# Side-chain choices in a minibinder against a DinB family protein

A phenylalanine sits in a loop near the N terminus of this DinB family protein from Flammeovirgaceae. With a second phenylalanine and a nearby tyrosine, it forms an aromatic patch bordered by charged residues and histidines.

Target sequence: MELNPMPKFFDRYIKLVEETNLLDALQKSLEEFENFDVATFNQLDGKRYAPRKWTIKEVFRHIIDTERIMVYRALRFARNDKTEIPGFDENSYNENANGEAMSFDDLRQEFVLNRKSNIILFRSFDEEVLNRKGVCSGIEITVNALGFMLAGHQKHHFNVVKERYLPLIQ

Starting binder, a helical protein of 81 residues: SFFSKEEKEQLAIDVKENPAKVLEKMKKAPLSAGKELLEFTAKNDEDLSDHTVKFNGELYSYLMKNSDDDKFKAELEELAQ

A model of the two together, with the target as the first chain:
Amino acid sequence: MELNPMPKFFDRYIKLVEETNLLDALQKSLEEFENFDVATFNQLDGKRYAPRKWTIKEVFRHIIDTERIMVYRALRFARNDKTEIPGFDENSYNENANGEAMSFDDLRQEFVLNRKSNIILFRSFDEEVLNRKGVCSGIEITVNALGFMLAGHQKHHFNVVKERYLPLIQ
Amino acid sequence: SFFSKEEKEQLAIDVKENPAKVLEKMKKAPLSAGKELLEFTAKNDEDLSDHTVKFNGELYSYLMKNSDDDKFKAELEELAQ
């Protein structure tokens, strides 16, 4: 995958994405989330791999919330709105989300509907729009890079689930 | 050097828990102390903590905005690559 320029510090998420085409990346990662093994995650329900770490439902809530925030930023930049946009506190969002009240199926459905809507939005952007940029957490970033960050941020958290949560099954 | 290795390790943990609090601390410190911490957190985030990535961007932006020393700014840009 080639982005020019890569966003400072946020490039770590984008570099996890194997696909070089944005819409392919968004669609592939949609399919990955849509097809997760519910039976496996039910065995992990409520578990944390260390004190103060999230449950898997809280991780999924975070992925969905972060996508809403990133796409809101992408939309504003795509419309030439150059207003600096404040960040959000992921821990505070999770603490106030009551994410354990949702089933894995509910979280899957919310993710899928949200991602499908975002794919339509990104499909509407031509090359000039994709090169528009704004500031996120002090860093200049393009609309195109924000699109890849949806897939990369999701991949990062799925890697954490595979590496830290899946071993808890026994 | 403004911080021992142990102090930087604790600050990096604090960033993962509350990046805004650490950022406010760095805004009250000399710019070179902020740069020293950024060198550490940018190099030593193997788990891609969301808080650390956001903190690095915010601190970088703060340091760039508040220095008029071209050498200092060039060094910051190298860190961000």

Every structure and outcome here is computed, and none has been measured. Each step is compared with the parent sequence, meaning the best design up to that point.

## Step 1: V53S

V53S is predicted to be strongly deleterious. Val53, in binder helix 4, rests against target Phe9, Phe10 and Tyr13, whereas the serine variant cannot be placed reliably on the target. A small hydroxyl side chain is probably a poor replacement for branched hydrocarbon among these rings. Valine stays.

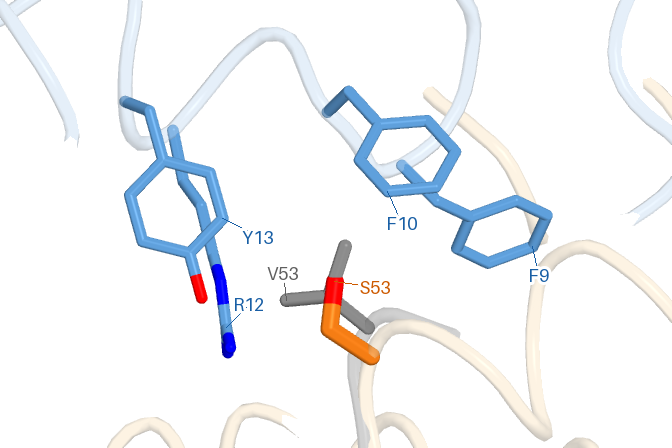
V53S, with the old side chain in gray, the new one in orange, and target Phe9, Phe10, Arg12 and Tyr13 in blue. Throughout, dashed lines are the polar contacts of just the one model drawn; the text counts only contacts that most of the models share.

## Step 2: Y60D

The calculation heavily disfavors Y60D. Farther along helix 4, binder Tyr60 lies against target Lys8, Phe9 and Ile139. With aspartate, no convincing complex emerges, which suggests that a possible attraction to the lysine cannot replace the ring's broad packing surface.

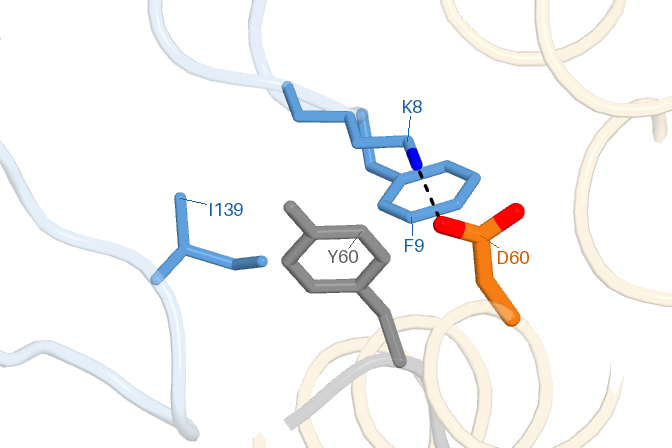
Y60D beside target Lys8, Phe9 and Ile139.

## Step 3: D50L

With D50L, predicted affinity is much higher. Asp50, at the start of binder helix 4, hydrogen bonds to target Tyr13, His62, His153 and His157, but also sits close to the negatively charged Glu90. Leucine packs against target Tyr13, Phe88 and Glu90 and makes a backbone hydrogen bond to Tyr13. Nearby, binder His51 gains a hydrogen bond to target Asp89, and binder Lys54 now touches target Phe10 and Ser137.

The likely lesson is that hydrogen bonds need not repay the cost of stripping water from a carboxylate and holding it beside another. Leu50 enters the parent sequence.

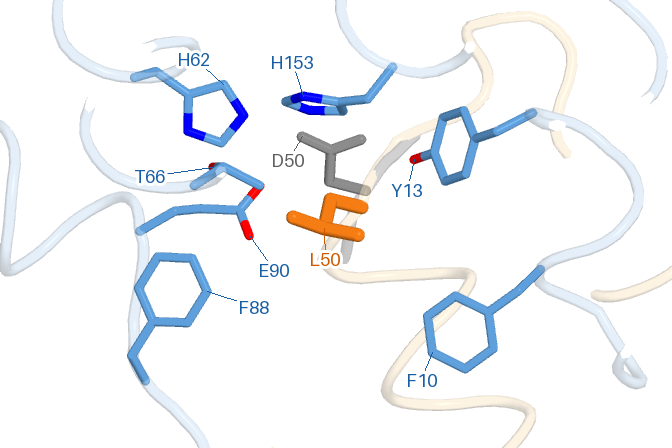
D50L among target Tyr13, His62, Phe88, Glu90 and His153.

## Step 4: L50M/S61R

L50M/S61R lowers predicted affinity sharply. Binder Met50 keeps the contacts with target Tyr13 and Glu90 but trades Phe88 for His153, while binder Arg61 meets target Gly138 as the serine does. Binder Lys16 and His51 lose their hydrogen bonds to target Asn91 and Asp89, and binder Lys54 leaves target Phe10. Either the flexible methionine or the bulky arginine could be unsettling the fit, and neither is kept.

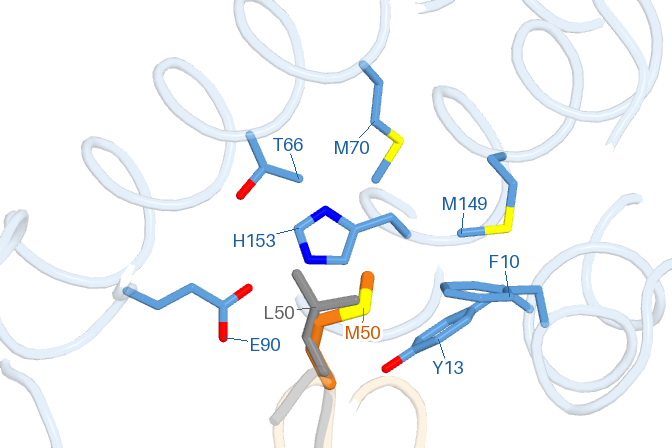
L50M with target Tyr13, Thr66, Glu90 and His153.

## Step 5: A42D/S49D

The pair A42D/S49D is strongly disfavored by the calculation. In binder helix 3, Ala42 makes a backbone hydrogen bond to target Arg12; aspartate instead forms a salt bridge with it and touches target Phe9. Binder Ser49, a loop residue that only grazes target Tyr13, becomes an acid near target Glu90. That repulsion or the loss of serine may outweigh the salt bridge, though the two substitutions cannot be separated here.

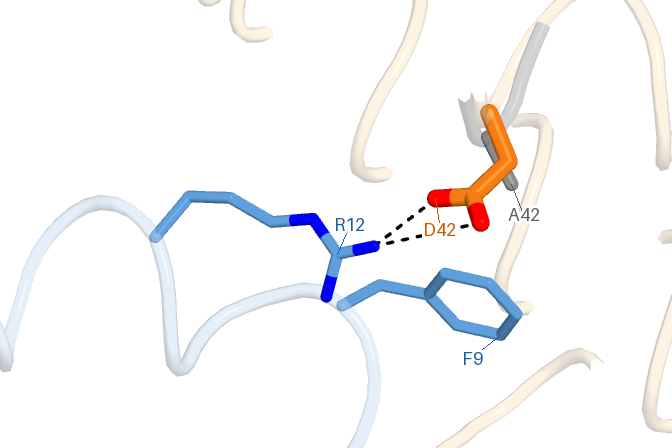
A42D next to target Phe9 and Arg12.

## Step 6: S49L

Predicted affinity is far lower with S49L. Leucine exchanges the serine's faint contact with target Tyr13 for packing against target Arg12, while binder His51 loses its bond to target Asp89. Because Ser49 immediately precedes helix 4, it may cap that helix or shape the loop, a job that added hydrophobic contact would not replace.

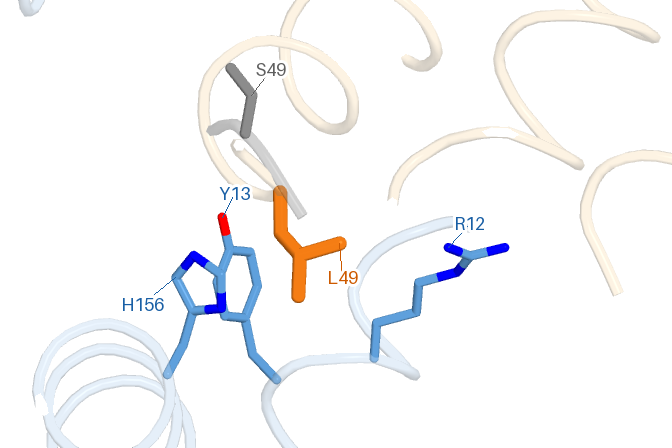
S49L near target Arg12, Tyr13 and His156.

## Step 7: S49A

S49A is predicted to be highly deleterious. The serine hardly touches target Tyr13, yet removing its hydroxyl leaves no dependable binding mode. Interface contacts do not explain this, and neither does excess bulk, so a structural role within the binder is plausible. Ser49 remains.

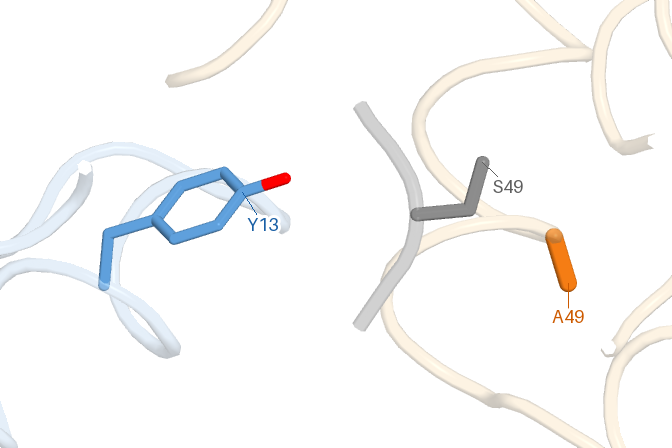
S49A laid onto the parent's pose, beside target Tyr13.

## Step 8: K16T/A80Y

For K16T/A80Y, the calculation gives a large drop in affinity. In the parent, Lys16 of binder helix 1 makes a backbone hydrogen bond to target Asn91, and Ala80 of helix 5 tucks against target Lys8 and Phe9. The variant's placement is too uncertain to read contacts from. Tyrosine might crowd the target loop, or β-branched threonine might disturb helix 1.

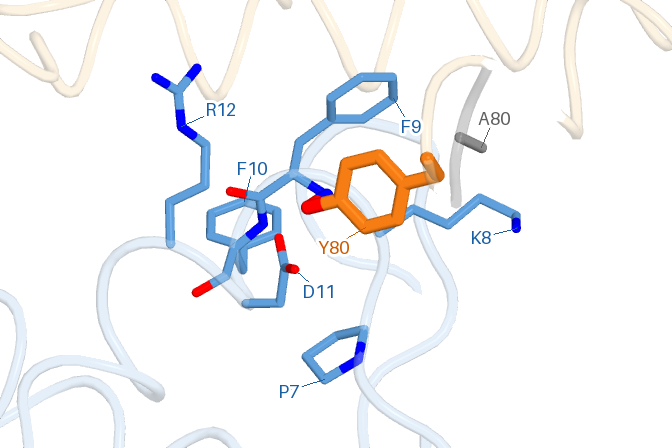
A80Y against the target stretch from Pro7 to Arg12.

## Step 9: H51A

H51A is predicted to be beneficial. His51, in binder helix 4, hydrogen bonds to target Asp89 and leans on Glu90 and Asn91; alanine has just a backbone hydrogen bond to Glu90. Meanwhile binder Leu50 moves off target Glu90 and onto His62 and Thr66. Trimming one side chain seems to let its neighbor seat better, and Ala51 is carried forward.

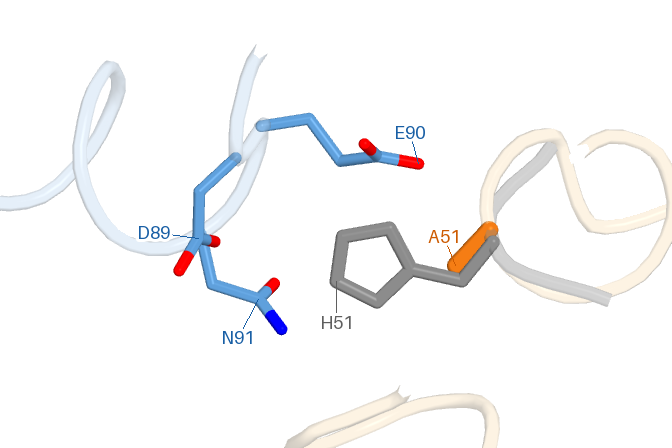
H51A facing target Asp89, Glu90 and Asn91.

## Step 10: K16E/A42P

The calculation disfavors K16E/A42P. Binder Glu16 preserves the backbone bond to target Asn91. Binder Ala42, in this parent, touches target Phe9 and makes a backbone hydrogen bond to Arg12, whereas proline only brushes Arg12. Proline may distort helix 3, although the charge reversal at position 16 could also contribute.

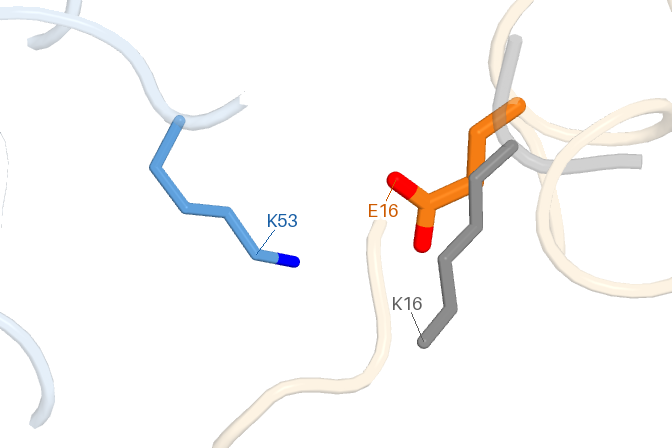
K16E with target Lys53.

## Step 11: E58Q/L79I

Predicted affinity is higher with E58Q/L79I. In binder helix 4, Gln58 packs against target Ser137 and shares a main-chain hydrogen bond with it, just as glutamate does. In helix 5, Ile79 makes less contact with target Phe9 than leucine does. These contacts do not account for the gain, and neither substitution can be credited alone. Both join the parent sequence.

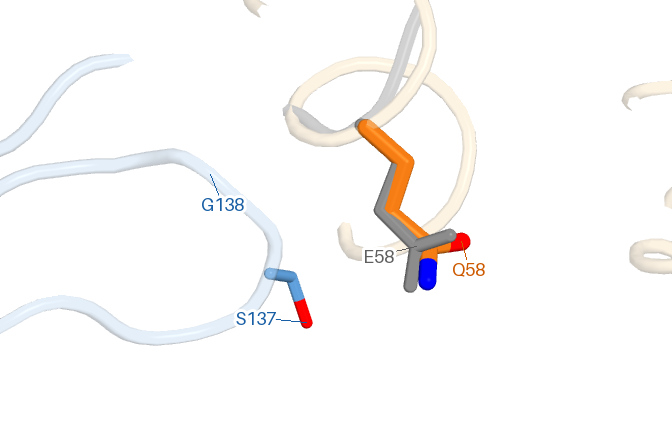
E58Q alongside target Ser137 and Gly138.

## Step 12: K16F

K16F is predicted to be deleterious. The backbone bond to target Asn91 survives, and binder Asp47 even gains a salt bridge to target Arg164. The new ring finds no packing partner on the target, but the contacts leave the decline unexplained.

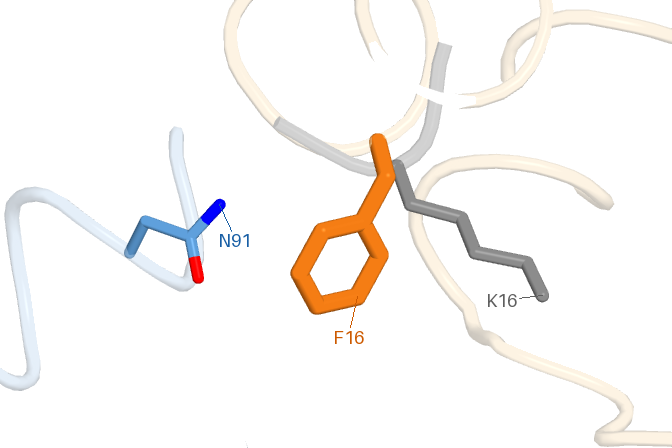
K16F beside target Asn91.

## Step 13: L48Y

L48Y brings a steep fall in predicted affinity. From the loop before helix 4, binder Leu48 fits against target Arg12, Tyr13 and His156, with backbone hydrogen bonds to the latter two. Tyrosine yields no trustworthy arrangement of the complex, perhaps because its longer, rigid side chain cannot fit while those bonds hold.

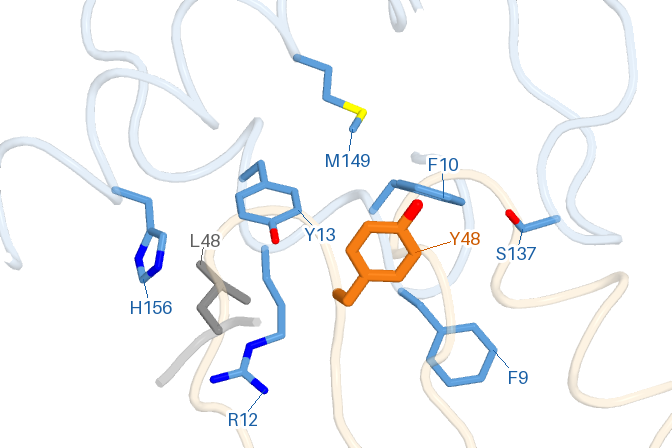
L48Y laid onto the parent's pose, among target Phe9, Arg12, Tyr13 and His156.

## Step 14: G57W

The calculation strongly disfavors G57W. Gly57, in binder helix 4, lies just within reach of target Phe9, Ser137, Gly138 and Ile139, and the tryptophan variant has no well-defined position on the target. The glycine's light contacts probably mark a close approach with too little room for an indole.

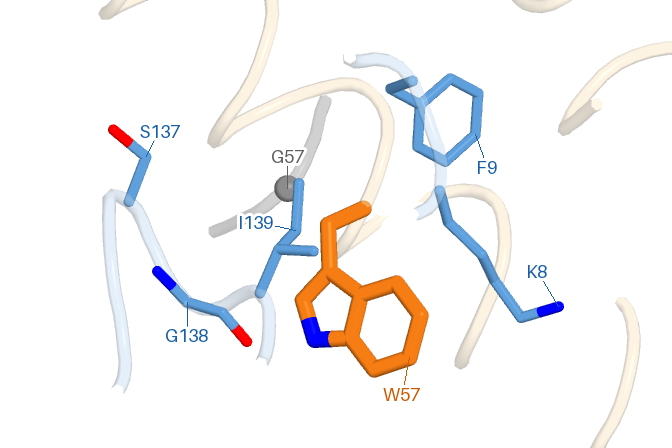
G57W with target Lys8, Phe9, Ser137, Gly138 and Ile139.

## Step 15: D45E/V53A

D45E/V53A is predicted to be very deleterious. At binder loop position 45, a backbone hydrogen bond to target Arg12 gives way to a salt bridge. Binder Ala53 keeps target Phe10 but loses Phe9 and Tyr13, and binder Leu50 shifts from target His62 and Thr66 to Phe10. Given step 1, lost valine packing is the likelier cause, though this pair does not isolate it.

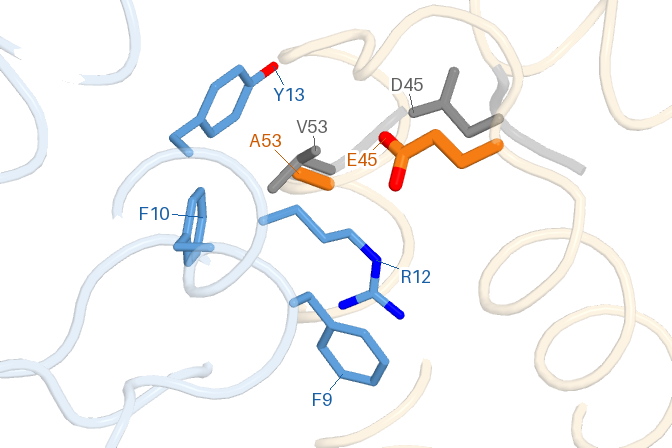
V53A and D45E with target Phe9, Phe10, Arg12 and Tyr13.

## Step 16: K16R

K16R is predicted to be roughly neutral. Arginine retains the positive charge and the backbone bond to target Asn91, and it approaches the like-charged target Lys53 at no evident net cost. The parent keeps lysine.

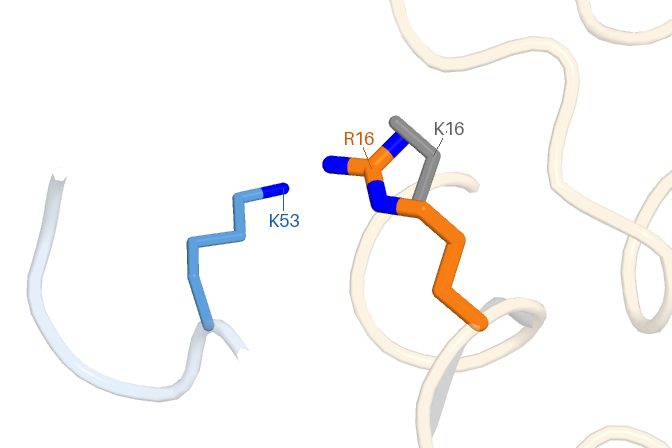
K16R near target Lys53.

## Step 17: S49L

On the current parent, S49L gives much lower predicted affinity. Binder Ser49 still only skims target Tyr13, but this time the leucine variant cannot be positioned with confidence. Seeing the penalty in two backgrounds supports the inference that serine helps shape the binder.

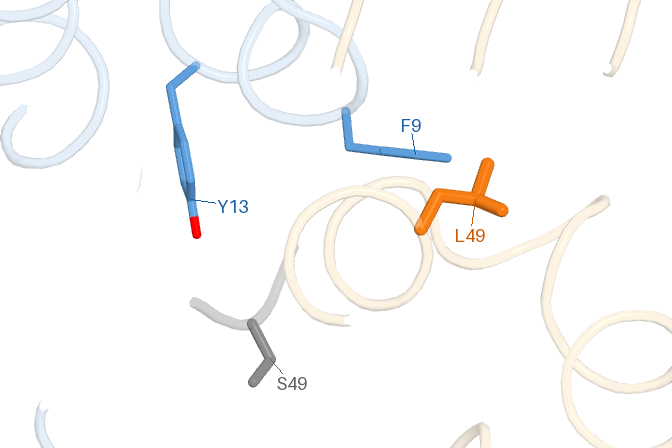
S49L laid onto the parent's pose, with target Phe9 and Tyr13.

## What this target wants from a binder

The best design of the series carries D50L/H51A/E58Q/L79I. Its interface is modelled with confidence, and the calculation favors it by a wide margin over the start.

Final sequence: SFFSKEEKEQLAIDVKENPAKVLEKMKKAPLSAGKELLEFTAKNDEDLSLATVKFNGQLYSYLMKNSDDDKFKAELEEIAQ

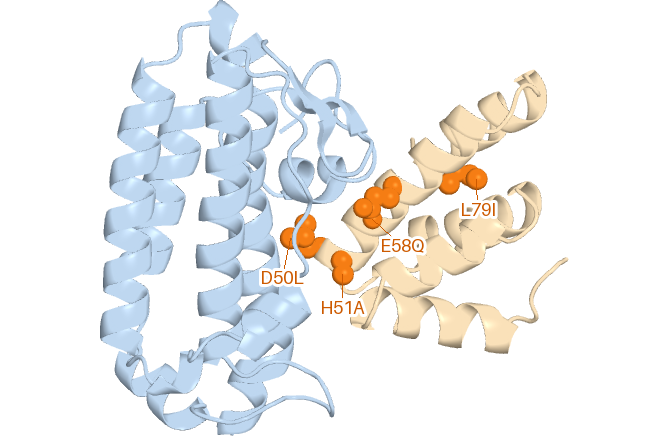
The final complex, with the target in pale blue, the binder in pale orange, and side chains that differ from the start as orange spheres.

The predictions favor a hydrophobic face on binder helix 4 and the loop before it. Leu48 meets target Arg12, Tyr13 and His156; Leu50 meets target Tyr13, His62, Thr66 and Phe88; Val53 covers the aromatic patch; and Tyr60 lies against target Lys8, Phe9 and Ile139. Binder Leu38, Asn56 and Ala80 complete the packing around target Phe9.

Around this core, the model places backbone hydrogen bonds and salt bridges, the latter joining binder Glu17, Asp47 and Lys54 to target Arg52, Lys53 and Glu90, respectively. Those charged binder positions are not varied here, so their contribution is uncertain.

Among the binder residues compared, the calculation prefers serine at 49, alanine at 51, glycine at 57, and lysine or arginine at 16. It argues against an acid at 50 near target Glu90, small polar replacements at 53 or 60, and large rings at 48 or 57. An added salt bridge or packing contact is no guarantee of higher predicted affinity, which appears to depend more on side chains that fit the available space.